# Side-chain mutations in a minibinder against a Chloracidobacterium NUDIX domain protein

The target was a NUDIX domain protein from Chloracidobacterium, possibly one domain of a longer chain. Its site combined an exposed β-strand edge with neighbouring helices and loops. A structure prediction model supplied every structure and outcome here, so real binding may differ.

Target sequence: MGIHLQSGWSVSSQGGADLQRYTVSIEFTRQAAQVLQPWDAGYQPTGGDDVQAAVLVPLFFKQGIPHLLLTKRASHLRRHRGEVAFPGGRRDPQDISPVMTALREAQEEIGLPAEQVLVLGLLETFATHTGFRITPVVGVIPYPMEFRLDDRETEALIEVPLPVIARTEAREVRQFIVNHRLRNVYFFHHADRDPIWGASGYIVQQFLDVVYPLVIADLAGEAVF

Starting 63-residue minibinder: MMRIRYLVIVVYKKKGKKKLFVESKPVDLPEDTDVIEYFQEVKDKFQKKFGEKAKIRVEGKEI

The binder's third strand paired with the target through backbone hydrogen bonds to Ser7, Trp9, Val11 and Ser13. Its helix lay against the same stretch, while its first two strands reached target Trp39, Leu103 and Glu115. Each variant was compared with the parent sequence, meaning the best design up to that point.

## Gln40Val

Gln40Val, in the binder's helix, was predicted to be damaging and was dropped. Glutamine had only grazed target Val11, and valine made similarly faint contact with target Ile3 and Val11. These contacts explain little, though valine's low helix propensity may have mattered.

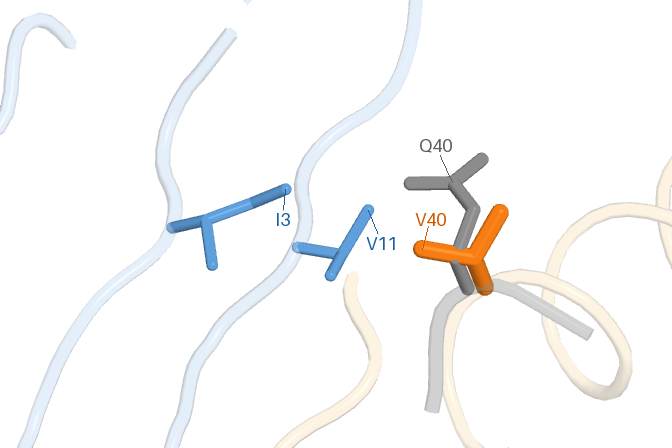
Gln40Val near target Ile3 and Val11, with the old side chain gray, the new one orange and target residues blue. Dashes in these pictures mark polar contacts in a single prediction; the text follows the consensus of the predictions, so the two can differ.

## Leu20Ile + Arg57Glu

Leu20Ile + Arg57Glu was predicted to be severely damaging, leaving no reliable binding pose. On the second strand, Leu20 had rested against target Leu103 and Arg104. On the third, Arg57 had hydrogen-bonded to target Ser10, Tyr22 and the Glu115 backbone, and formed a salt bridge with Asp18. Glutamate would plausibly be repelled by those acidic neighbours, but the two mutations' effects could not be separated. Neither was kept.

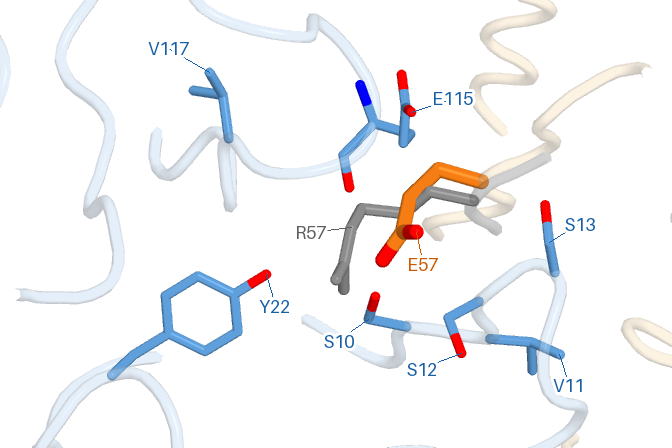
Arg57Glu with target Ser10, Ser12, Tyr22 and Glu115.

## Glu59Gln

The third-strand mutation Glu59Gln was predicted to be strongly advantageous and entered the parent sequence. Glutamate had contacted target Ser10, Trp39 and Leu118, whereas glutamine lay against Ser10 and Val119. Both were modelled with a hydrogen bond to the target's Val119 backbone. The likely benefit was removing a charge from a fairly hydrophobic spot, and an amide can also donate hydrogen bonds, which a carboxylate cannot.

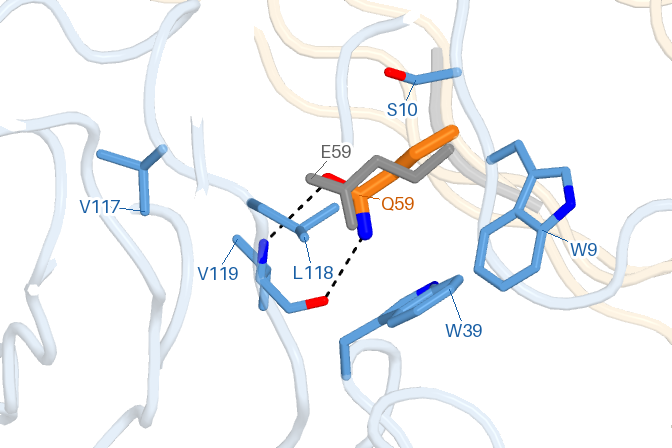
Glu59Gln among target Ser10, Trp39, Leu118 and Val119.

## Lys61Arg

Further along that strand, Lys61Arg was predicted to be advantageous and was carried forward. Arginine preserved lysine's contacts with target Ala33 and Trp39, adding contact with Ser7 and a hydrogen bond to the Leu120 backbone. Its longer reach probably made that bond possible without changing the charge. Binder Arg5 also gained packing against target Pro38 and Trp39.

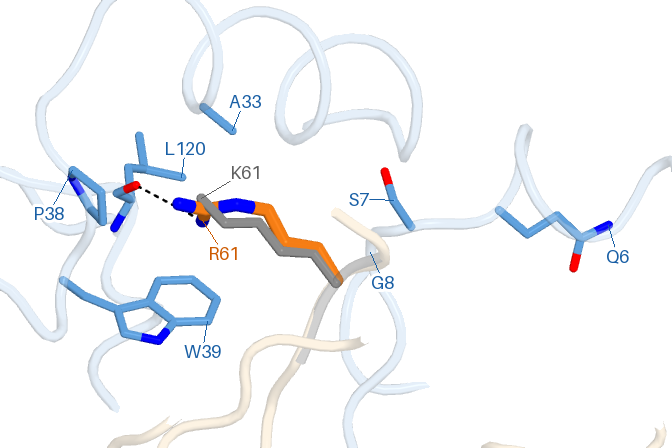
Lys61Arg with target Ser7, Ala33, Trp39 and Leu120.

## Ser24Ile + Glu62His

The prediction for Ser24Ile + Glu62His was heavily damaging, so the parent sequence stood. Second-strand Ser24 had hydrogen-bonded to target Trp39 and touched Asp40. Isoleucine, lacking a hydroxyl, merely brushed target Ile96 and Ser97 in a shifted pose. Binder Glu62 had lightly touched target Ser7, while histidine found no stable partner. The lost hydrogen bond is a plausible cause, though neither mutation was tested alone.

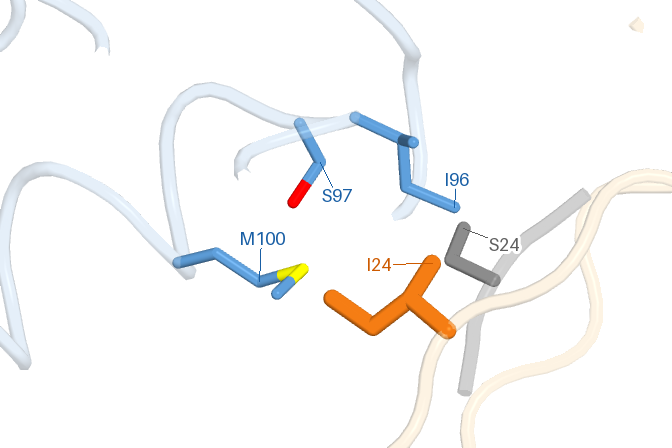
Ser24Ile near target Ile96, Ser97 and Met100, with the old binder laid onto the new pose.

## Gln59Ala + Glu62Ile

Combining Gln59Ala + Glu62Ile was predicted to be very damaging, and the binder could no longer be placed with confidence. Alanine is presumably too short to replace glutamine against target Ser10, Trp39 and Val119, and its side chain cannot hydrogen-bond. Binder Glu62 had little contact to lose, but its replacement may have contributed. Both were discarded.

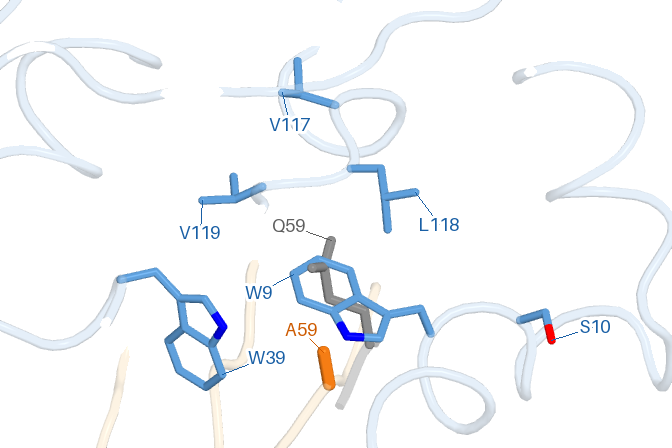
Gln59Ala with target Ser10, Trp39 and Val119.

## Ile9His

On the first strand, Ile9His was predicted to be strongly damaging and was rejected. Isoleucine had nestled against target Leu103, Ala114 and Glu115. Histidine still touched Leu103 and Glu115 and hydrogen-bonded to the Ala114 backbone, but binder Arg61 lost its bond to target Leu120. A new polar contact apparently could not make up for well-fitted aliphatic packing.

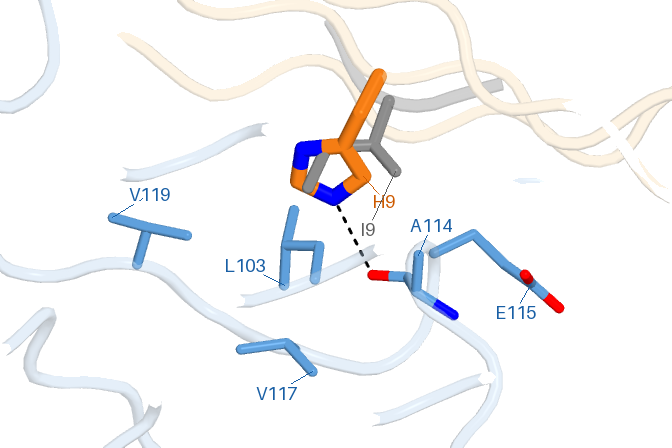
Ile9His beside target Leu103, Ala114 and Glu115.

## Gln59Val

Gln59Val was predicted to be severely damaging and was not retained. Valine reached only target Trp39, giving up Ser10, Val119 and the backbone hydrogen bond. This suggests that being uncharged was insufficient here, and that length and a polar tip also counted.

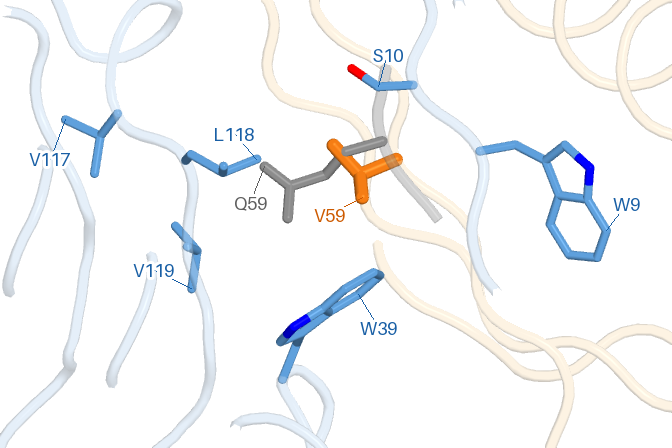
Gln59Val among target Ser10, Trp39, Leu118 and Val119.

## Arg57Val

Arg57Val came out as damaging in the prediction, leaving the parent sequence unchanged. Valine kept contact with target Glu115 but lost arginine's hydrogen bonds to Ser10 and Tyr22 and its packing against Ser12 and Tyr22. A new salt bridge between binder Lys55 and target Glu115 seemingly did not compensate.

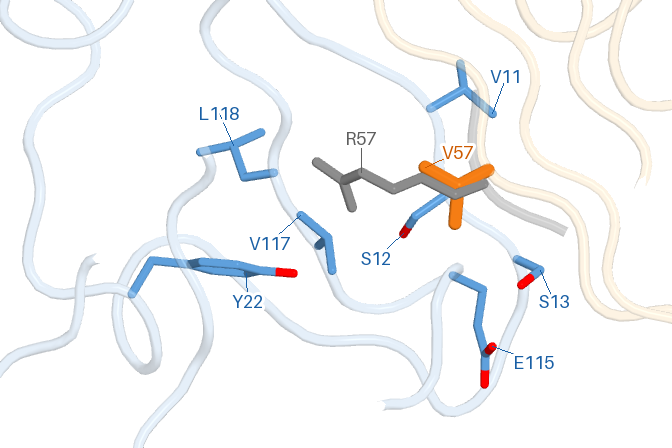
Arg57Val with target Ser12, Tyr22 and Glu115.

## Gln59Ile

Gln59Ile was predicted to be damaging, though less so than valine, and was set aside. Isoleucine contacted target Ser10, Trp39 and Leu118 but could not hydrogen-bond to the Val119 backbone, and binder Ser24 lost its bond to target Trp39. The extra carbon probably recovered some packing that valine missed.

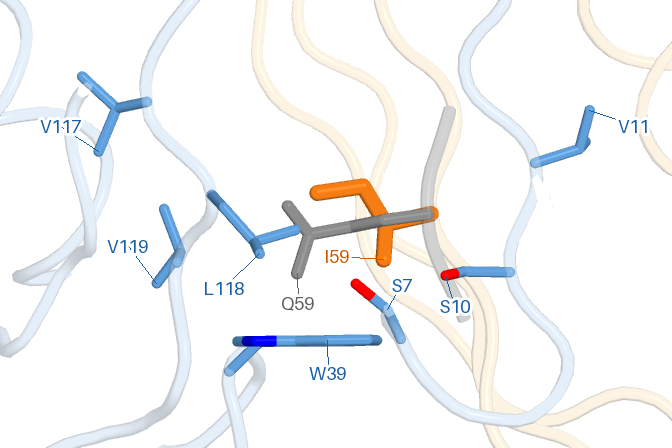
Gln59Ile beside target Ser10, Trp39, Leu118 and Val119.

## Arg5Leu + Lys18His

Arg5Leu + Lys18His was predicted to be tolerated, with essentially no change, and was not adopted. On the first strand, leucine stayed against target Trp39 and Asp40 but gave up arginine's Pro38 contact and Asp40 salt bridge. On the second, histidine touched target Gln107 more lightly than lysine had. The salt bridge therefore looked dispensable, at least in this combination.

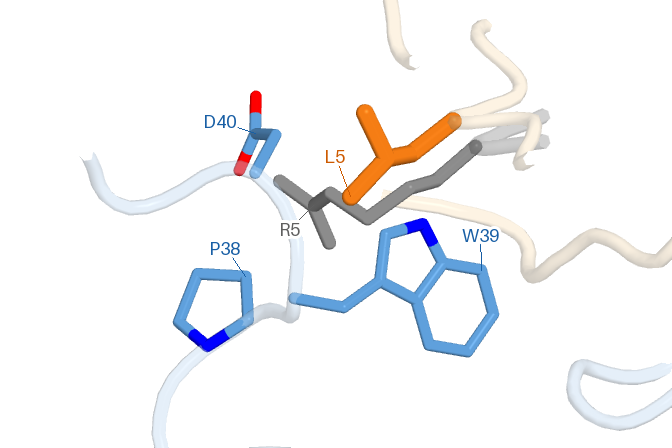
Arg5Leu with target Pro38, Trp39 and Asp40.

## Leu7Lys + Arg57Val

The pair Leu7Lys + Arg57Val was predicted to be heavily damaging, gave no dependable pose and was dropped. First-strand Leu7 had covered target Trp39 and Val119. Because Arg57Val alone had cost less, Leu7Lys probably added to the harm by placing a charge against these hydrophobic residues.

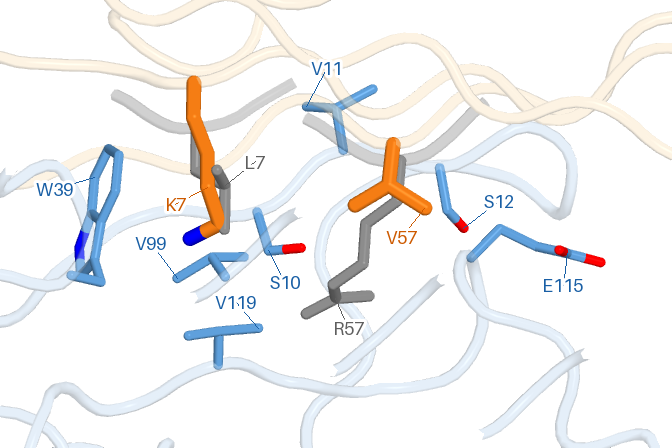
Arg57Val and Leu7Lys with target Ser10, Trp39, Glu115 and Val119.

## Leu20Asp + Val35Ser

Leu20Asp + Val35Ser was predicted to be very damaging and was discarded, with no convincing complex emerging. Binder Leu20 had lain against target Leu103 and Arg104, and Val35, in the binder's helix, against target Trp9. Both mutations made a hydrophobic contact residue polar, so either could have been responsible.

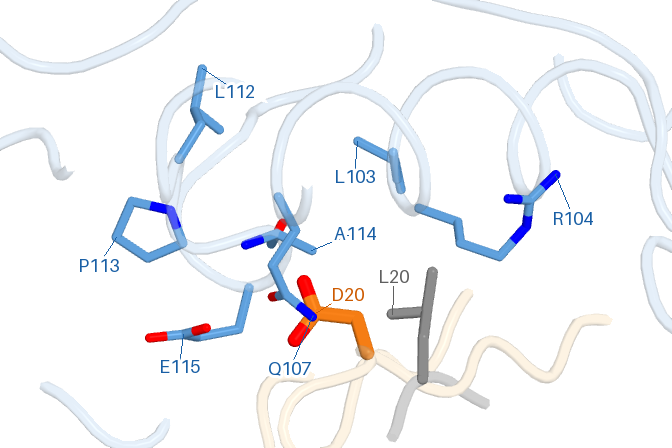
Leu20Asp near target Leu103, Arg104 and Gln107, with the variant laid onto the earlier design's pose.

## Ala54Leu

In a binder loop, Ala54Leu was predicted to be severely damaging and was not kept. Alanine had only skimmed target Ser13, yet leucine left the pose uncertain. The contacts do not explain this, although the bulkier side chain may have disturbed the loop leading into the third strand.

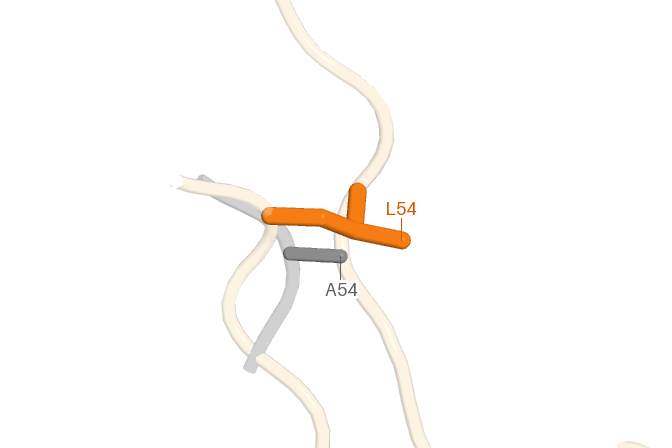
Ala54Leu laid onto the earlier design's pose, with no target residue close enough to draw.

## Pro26Ile + Phe39Leu

Pro26Ile + Phe39Leu was predicted to be advantageous, and both joined the parent sequence. Their own partners were unchanged: second-strand position 26 still grazed target Asp40, and helix position 39 still met target Trp9 and Val11. Elsewhere, binder Ile4 and Glu62 gained contact with target Trp9, and binder Gln59 with target Leu118. Isoleucine may have regularised the strand, or leucine may have allowed closer packing, but neither can be credited alone.

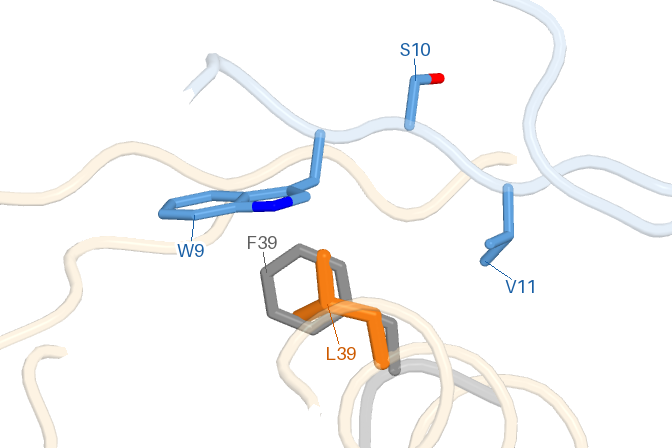
Phe39Leu with target Trp9, Ser10 and Val11.

## Glu59Gln + Lys61Arg + Pro26Ile + Phe39Leu

The best design overall carried these four mutations. It ranked far above the start, and its interface was predicted with confidence.

Final sequence: MMRIRYLVIVVYKKKGKKKLFVESKIVDLPEDTDVIEYLQEVKDKFQKKFGEKAKIRVQGREI

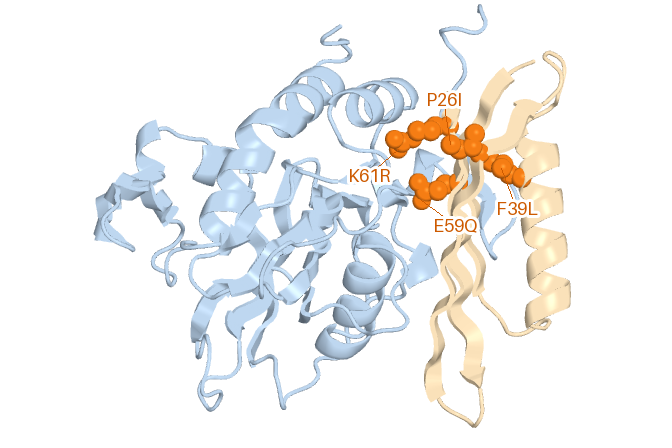
The final complex, with the target pale blue, the binder pale orange and side chains differing from the start as orange spheres.

## What this target wants from a binder

The predictions favored a strand paired with the target's exposed edge through the backbone of binder positions 56, 58 and 60, alternating with long hydrogen-bond donors. Binder Arg57 reached target Ser10 and Tyr22, while binder Gln59 and Arg61 bonded to the target backbone at Val119 and Leu120, respectively. Position 59 gave the clearest lesson, since glutamine outranked both its charged counterpart and hydrophobic replacements.

Around that strand, the favored designs kept aliphatic side chains at binder positions 7, 9 and 20, facing target Trp39, Val119 and Leu103, and at 35 and 39, over target Trp9. They also retained the binder's small Ser24 and Ala54, whereas positions 5 and 18 appeared more permissive. The predictions argued against shortening position 57 or 59, placing an acid at 59, or enlarging 54. They also disfavored polar or charged residues at the hydrophobic contacts, although only Ile9His showed this in isolation.